# Designing a minibinder for a DUF5130 family protein

The target is a DUF5130 family protein from an Actinomycetota bacterium: MLNLRTTEEAQVPAGDVAVLTDHQRSELTRLVQTAEKLSGLTFSVYVGDLASGRKTALSLHGQLQDPAMSVLVAVDPNDRELHIITGRQARVGLTNHACSLAAMSMTSSFNVGDLLGGLRDGLIALGEQGRSAPVLHVRDV

We start from this 94-residue minibinder: SEALLRDLALVGAAIRFALAAAGSKGTTLVIVEASDNAFSVKFPRVKMTAEEAKAEAEKKYGELKDGPPAAYGSRNKDGSIDKVVVVVPPDDEN

Co-folded model of the target and the binder:
Amino acid sequence: MLNLRTTEEAQVPAGDVAVLTDHQRSELTRLVQTAEKLSGLTFSVYVGDLASGRKTALSLHGQLQDPAMSVLVAVDPNDRELHIITGRQARVGLTNHACSLAAMSMTSSFNVGDLLGGLRDGLIALGEQGRSAPVLHVRDV
Amino acid sequence: SEALLRDLALVGAAIRFALAAAGSKGTTLVIVEASDNAFSVKFPRVKMTAEEAKAEAEKKYGELKDGPPAAYGSRNKDGSIDKVVVVVPPDDEN
């Protein structure tokens, strides 16, 4: 499952790729894959300028290959913004409450300059919260 | 109804985040914008005054009424909540 590469190559402006080292990109790729394994959703990460903030993040999400199953985590470090965008299927598990918990974890790390640590904690939290709870079939019989 | 439960959950998530973040030491401003498909946060800034925070929020959301923590919203054509914006101004250091 390719998500960071697809985002970076086809749908994400080159500026965000330019601010990450090869090591940081490899770590983010691993973290994204972990979140995808935990949840069954597709994850994409964008780090860089968001010219129109939330609107830009929504546009980036709409350009993903399967937006309905996709979660975009978009961080603008300069404007200090975080956007968690969920597709229609993704938000069955990733409610606003779940996103708020992940956002709190991420922003705590971002506030002390730990961008990669914040993304790690947030992606793991989103992966865990995004795991669709099995529908409990209560058999009345 | 399901629409009402959705609206309450959306507003609740935004308010819970904003109040929790505002309670953190050194937190100056919290702005949360939440809709069904998007949860957006402007990170807290140390040393931003309430007037600076309001001015910054008004650039994005239009005129905000004065007061302590406030929720502003827009509605879809069917009356359901489209988005909510929560602004928590700086805590006064006692």
């Amino acid at each position: 499952m390719l998500n960071l590469r697809t985002t970076e190559e086809a749908q994400v402006p080159a500026g965000d790729v330019a601010v990450l080292t090869d090591h940081q990109r490899s770590e983010l790729t691993r973290l994204v894959q972990t979140a995808e394994k935990l949840s069954g959703l597709t994850f994409s990460v964008y780090v860089g300028d968001l010219a129109s903030g939330r609107k830009t993040a929504l546009s980036l999400h709409g350009q993903l290959q399967d937006p309905a199953m996709s979660v975009l985590v978009a961080v603008d470090p300069n404007d200090r913004e975080l956007h968690i965008i969920t597709g229609r299927q993704a938000r069955v598990g990733l409610t606003n409450h779940a996103c708020s918990l992940a956002a709190m974890s991420m922003t705590s790390s971002f506030n002390v300059g730990d961008l990669l640590g914040g993304l790690r904690d947030g992606l793991i939290a989103l992966g865990e919260q995004g795991r669709s709870a099995p529908v409990l079939h209560v058999r009345d019989v | 109804s399901e629409a009402l439960l959705r609206d309450l959950a959306l507003v609740g998530a935004a308010i819970r985040f904003a109040l929790a973040a505002a309670g953190s030491k050194g937190t100056t401003l919290v702005i949360v914008e939440a809709s069904d498909n998007a949860f957006s946060v402007k990170f807290p800034r140390v040393k931003m005054t309430a007037e600076e925070a309001k001015a910054e929020a008004e650039k994005k959301y239009g005129e905000l009424k004065d007061g302590p923590p406030a929720a502003y919203g827009s509605r879809n054509k069917d009356g359901s909540i489209d988005k909510v914006v929560v602004v928590v101004p700086p805590d006064d250091e006692n």

Every structure and every change in binding we discuss is computed, and none has been measured.

## Step 1: Ala9 to Glu

We begin in the binder's first helix, changing Ala9, which has no stable contact with the target, to Glu. The mutation is predicted to be tolerated, with no real gain. The glutamate hydrogen-bonds to the backbone of target Asn96 and His97, but burying its charge may offset that benefit. The starting design remains our template, the best design so far.

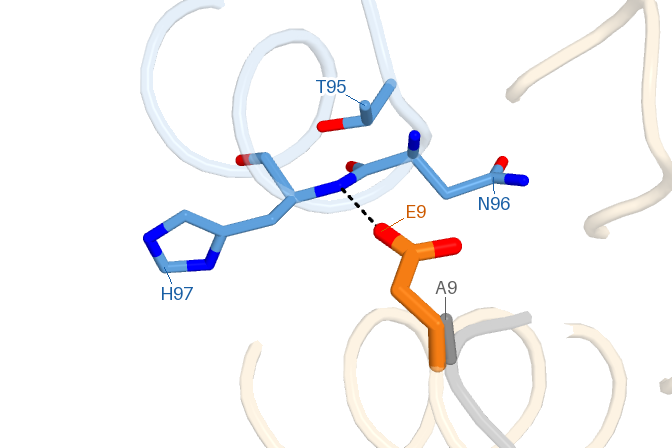
Ala9 to Glu, with the old side chain in gray, the new one in orange, and target Thr95, Asn96 and His97 in blue. Dashes in these pictures mark polar contacts in a single prediction; some don't hold up in repeat predictions, and the text doesn't count them.

## Step 2: Ser40 to Tyr

Ser40, on the binder's second strand, hydrogen-bonds to target Arg54 and His83. With Tyr here, the modelled interface deteriorates sharply. The ring lies against target Glu81 and His83 but makes neither hydrogen bond, which suggests that this site suits a small polar group. We keep the serine.

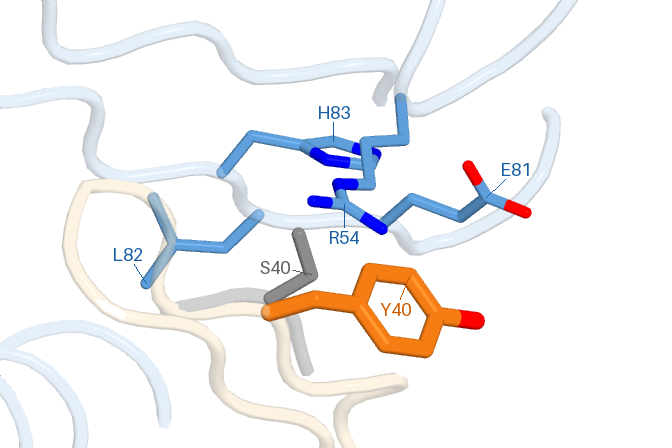
Ser40 to Tyr, with target Arg54, Glu81 and His83.

## Step 3: Ala38 to Asp and Phe39 to Tyr

On the same strand, we change Ala38 to Asp and Phe39 to Tyr. Ala38 only grazes the target, while Phe39 pairs its backbone with target Ile84 and rests its ring on Cys99, Ser100 and Ala103. The calculation strongly disfavors the pair, and we drop it. No reliable bound structure emerges, so we can only suspect that the added polar groups are hard to bury.

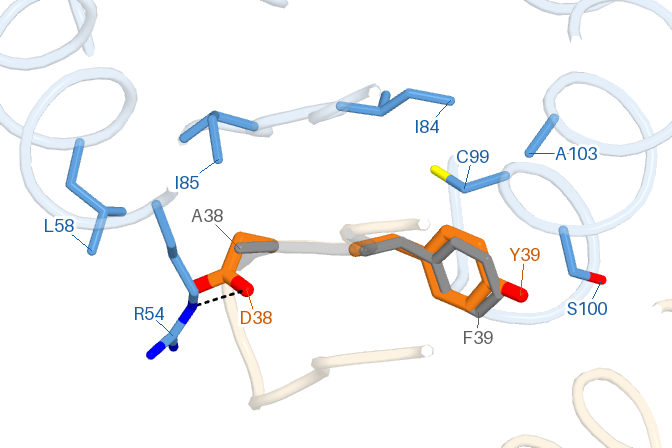
Ala38 to Asp and Phe39 to Tyr, with target Arg54, Ile84, Cys99 and Ala103.

## Step 4: Ser35 to Asp and Phe39 to Leu

Ser35, on the binder's first strand, hydrogen-bonds to target Arg54 and, through its backbone, to Asn96. We make it Asp, while Leu replaces the Phe39 ring on the target's helix. This is predicted to be very damaging, and the template stands. The binder cannot be placed with confidence. Leucine may fill the ring's space poorly, but either mutation could be responsible.

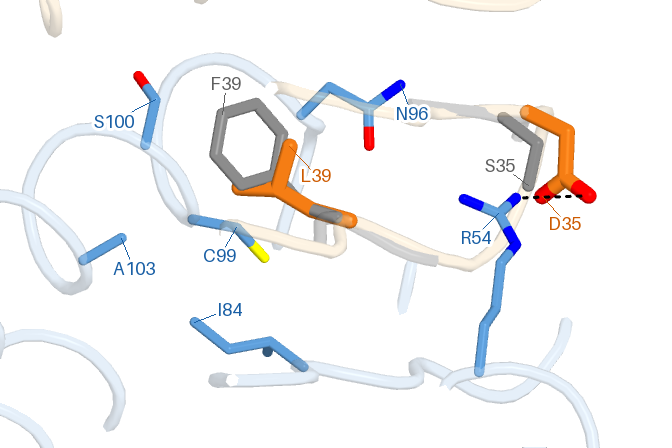
Ser35 to Asp and Phe39 to Leu, with target Arg54, Asn96, Cys99 and Ala103.

## Step 5: Phe39 to Trp and Ser40 to Leu

Now we enlarge two neighbors: Phe39, facing the target's helix, becomes Trp, and Ser40, bonded to target Arg54 and His83, becomes Leu. Affinity is expected to fall steeply, so we keep neither. The binding mode is again uncertain, although crowding and lost hydrogen bonds are both plausible causes.

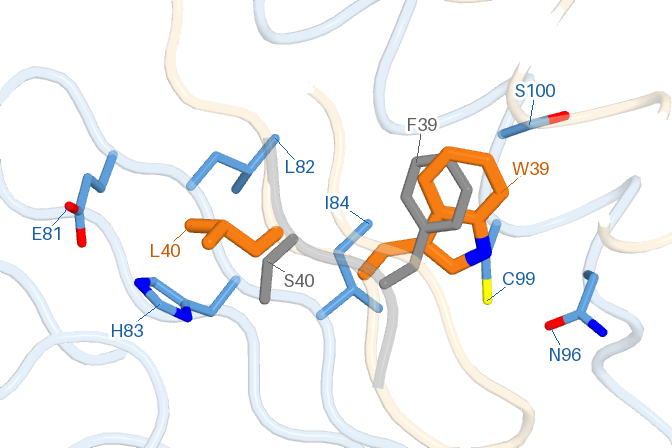
Phe39 to Trp and Ser40 to Leu, with target His83, Ile84, Cys99 and Ser100.

## Step 6: Pro44 to Ile

Further along that strand, Pro44 brushes target Arg80 and Asn111. With Ile in its place, the design is predicted to bind more tightly and becomes the template. Isoleucine itself makes no lasting contact. Elsewhere, binder Lys42 settles against target Glu81 and the backbone of binder Asp36 bonds to target Arg91, while the first helix loses some packing. Perhaps the gain comes from shape, since isoleucine suits a strand better than proline does.

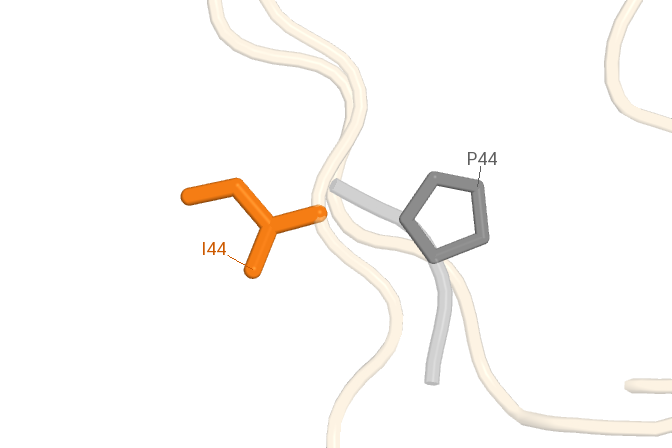
Pro44 to Ile, with the old binder laid onto the new pose and no target residue near enough to draw.

## Step 7: Ala9 to Glu

In this template, Ala9 lightly touches target His97, and we try Glu again. This time the mutation is predicted to be advantageous, and we carry it forward. Glu9 leans on the histidine without the hydrogen bonds of step 1. The contacts do not really explain the difference, though Ile44 may have shifted how the helix sits.

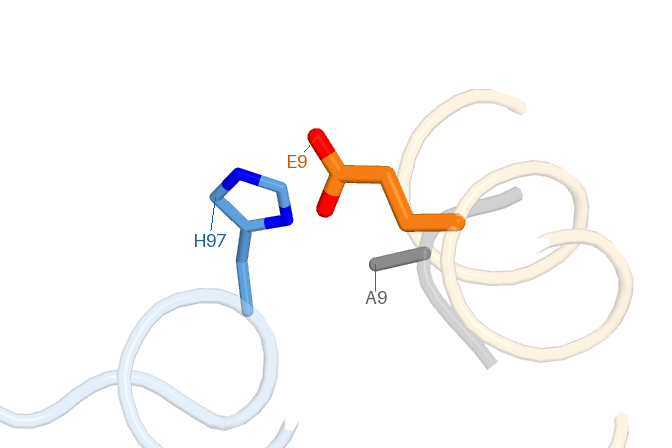
Ala9 to Glu, with target His97.

## Step 8: Ser40 to Leu and Phe43 to Tyr

Binder Phe43 pairs its backbone with target Arg80 and lies against Arg80 and Thr107. We change it to Tyr, and change Ser40, the partner of target Arg54 and His83, to Leu. The modelled interface deteriorates badly, so the template stays. Tyr43 preserves the old contacts, whereas Leu40 loses both hydrogen bonds, making position 40 the likelier cause.

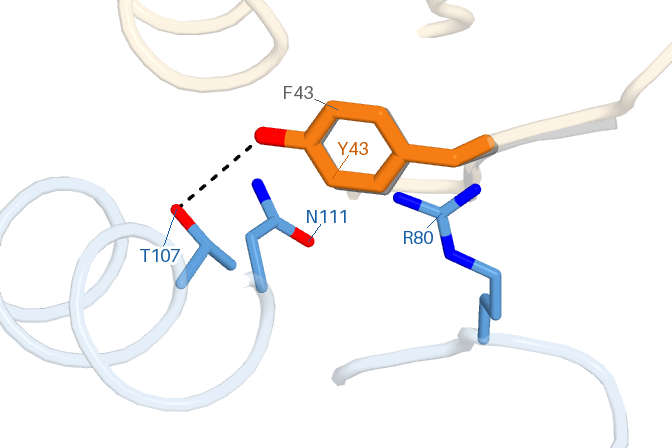
Phe43 to Tyr, with target Arg80, Thr107 and Asn111.

## Step 9: Val41 to Met

Val41, midway along the second strand, touches target Leu82 and pairs with its backbone. Met here is expected to reduce affinity greatly, and we discard it. Both contacts survive, so they offer no explanation. Possibly the compact, branched valine supports the strand better than a long, flexible side chain.

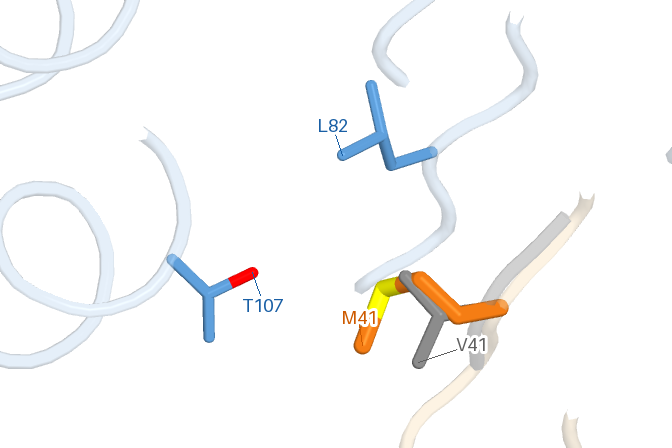
Val41 to Met, with target Leu82 and Thr107.

## Step 10: Ala34 to Val and Asn37 to His

On the binder's first strand, Ala34 skims target Arg54 and Asn96, and in the following loop Asn37 pairs backbones with target Thr86. We change them to Val and His, respectively. Predicted binding is about the same, and we retain the template. Val34 meets target Asn96, and His37 keeps the pairing while bonding to target Arg91. Binder Asp36 loses its own bond to that arginine, so the changes may cancel.

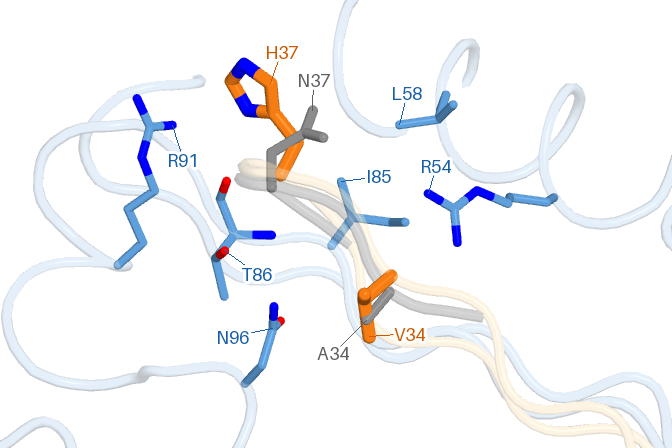
Ala34 to Val and Asn37 to His, with target Arg54, Thr86, Arg91 and Asn96.

## Step 11: Phe43 to Asn

What happens if Phe43, lying against target Arg80 and Thr107, becomes Asn? The design is predicted to bind more weakly, and we set it aside. The backbone pairing holds, but the short side chain loses the packing on both residues, which probably accounts for the cost.

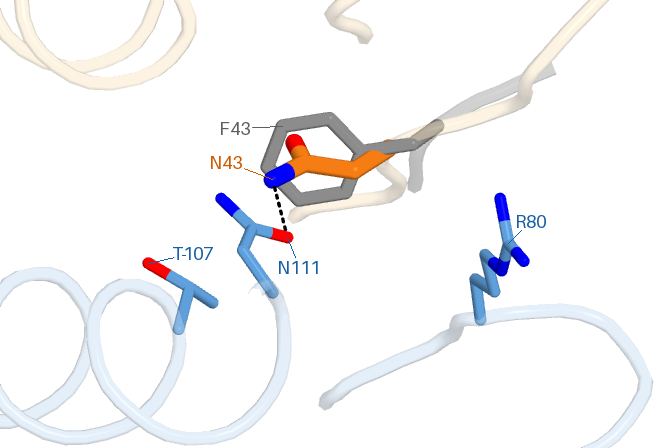
Phe43 to Asn, with target Arg80, Thr107 and Asn111.

## Step 12: Phe17 to Ile and Phe43 to Gln

Phe17, in the binder's first helix, covers target Ala103, Met104 and Thr107. We make it Ile, while Phe43, beside target Arg80 and Thr107, becomes Gln. The pair is predicted to be tolerated, without displacing the template. Ile17 gives up target Ala103. Gln43 stays against target Arg80 and hydrogen-bonds to it and to Asn111, so its extra reach over asparagine may compensate for the missing ring.

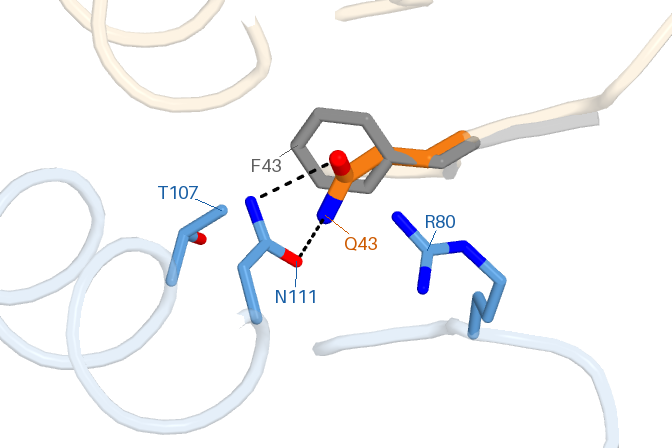
Phe43 to Gln, with target Arg80, Thr107 and Asn111.

## Step 13: Arg16 to Ser and Phe39 to Asn

Arg16, in the same helix, rests on target Met104. We shorten it to Ser and change Phe39, on target Cys99, Ser100 and Ala103, to Asn. The combination is heavily disfavored by the calculation, and we keep neither. There is no dependable complex to inspect. Losing the ring is a plausible cause, although we have not changed Phe39 alone.

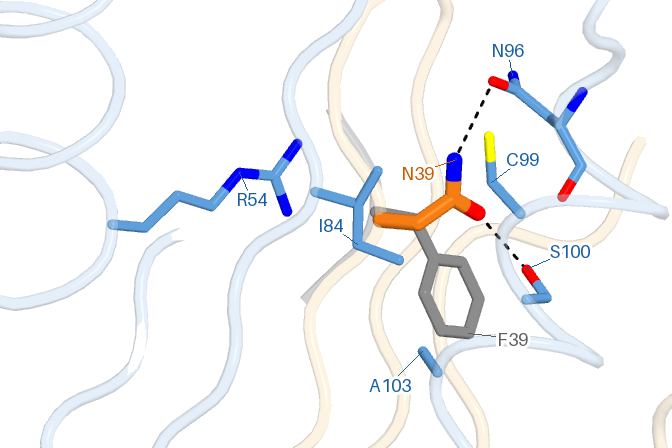
Phe39 to Asn, with target Ile84, Cys99, Ser100 and Ala103.

## Step 14: Ala20 to Gln and Gly26 to Lys

Next, Ala20 in the first helix, which just reaches target Asn111, becomes Gln, and Gly26, a loop residue with no regular target partner, becomes Lys. The modelled interface improves, and both mutations enter the template. Gln20 hydrogen-bonds to target Thr107, Asn111 and the backbone of Met104, and nestles against Thr107 and Ser108. Lys26 finds no partner. The glutamine's polar network is a likely reason, but this step cannot separate the two mutations.

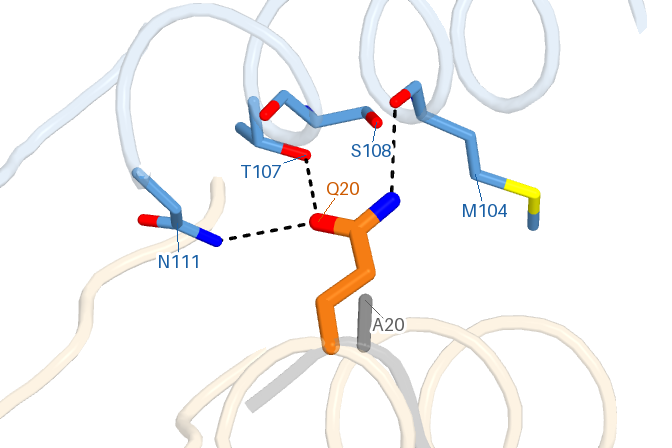
Ala20 to Gln, with target Met104, Thr107, Ser108 and Asn111.

## Step 15: Ala34 to His and Phe43 to Trp

We change Ala34, at the fringe of target Arg54 and Asn96, to His, and Phe43, against target Arg80 and Thr107, to Trp. Together they are expected to reduce affinity, so the template stands. His34 reaches target Asn96 and Trp43 keeps the old contacts, but binder Lys42 loses its salt bridge to target Glu81. The added bulk may disturb the strand's fit.

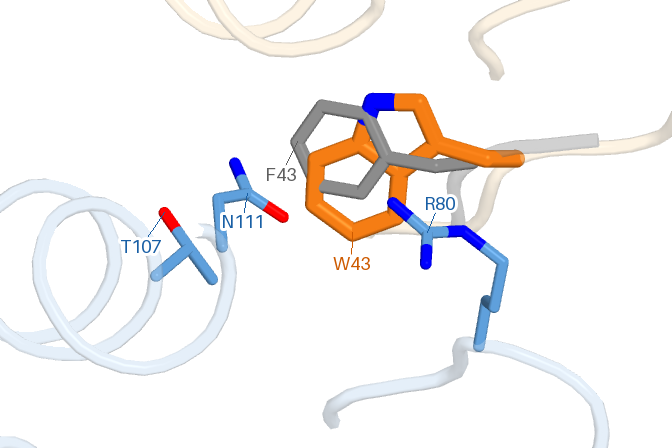
Phe43 to Trp, with target Arg80, Thr107 and Asn111.

## Step 16: Leu64 to Pro

Leu64 sits in a binder loop with no persistent target contact. Changing it to Pro is predicted to be damaging, and we keep leucine. Proline makes no contact either, but binder Glu9 leaves target His97 while Asp36 regains its bond to target Arg91. Any effect is presumably indirect, through the binder's fold.

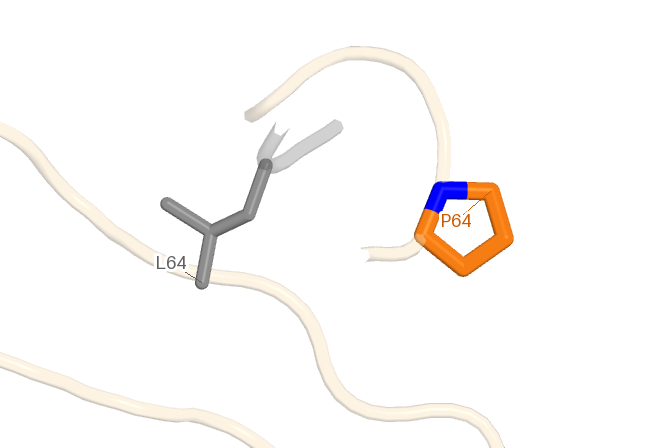
Leu64 to Pro, with the old binder laid onto the new pose and no target residue near enough to draw.

## Step 17: Phe17 to Leu

We return to Phe17, over target Ala103, Met104 and Thr107, and try Leu. The calculation shows no clear preference, so the template is unchanged. Like isoleucine, leucine holds on to target Met104 and Thr107 and lets go of Ala103, suggesting that an aliphatic side chain suffices here.

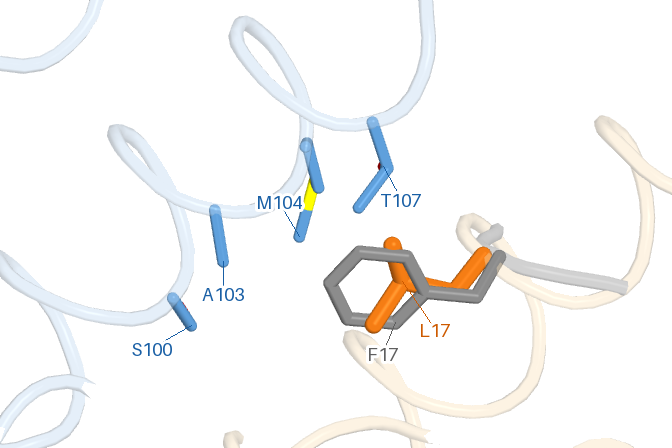
Phe17 to Leu, with target Ser100, Ala103, Met104 and Thr107.

## The resulting design

The best design carries Ala9 to Glu, Ala20 to Gln, Gly26 to Lys and Pro44 to Ile. Its interface is modelled with confidence, and it is predicted to bind far more tightly than the starting design.

Here is its sequence: SEALLRDLELVGAAIRFALQAAGSKKTTLVIVEASDNAFSVKFIRVKMTAEEAKAEAEKKYGELKDGPPAAYGSRNKDGSIDKVVVVVPPDDEN

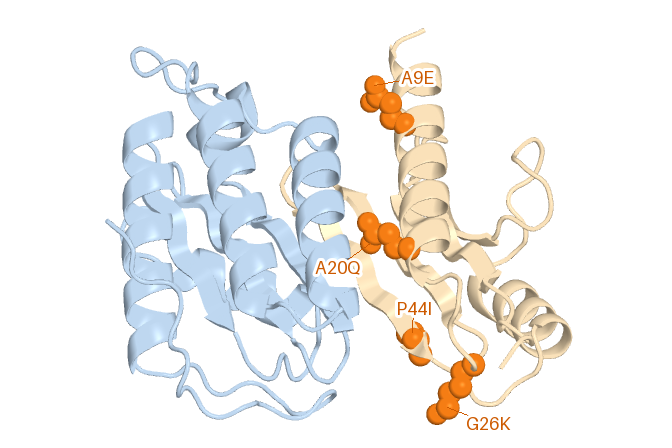
The whole final complex, with the target in pale blue, the binder in pale orange and the mutated side chains as orange spheres.

So what does this target want? The predictions favor a binder whose backbone, at positions 37, 39, 41 and 43, pairs with target Thr86, Ile84, Leu82 and Arg80. Along that strand they favor Phe at 39, a small hydrogen-bonding Ser at 40, a compact Val at 41, and Ile over Pro at 44. Position 43 appears to need a side chain that lies against target Arg80, as Phe and Gln do. Binder Glu33 and Lys42 add salt bridges to target Arg54 and Glu81.

On the binder's first helix, the predictions favor Glu at 9, a hydrophobic residue at 17 and, with Lys26 alongside it in the design, a hydrogen-bonding Gln at 20. They argue against bulk at 40, Met at 41, Asn at 43 and Pro at 64, and against every tested combination that replaces Phe39.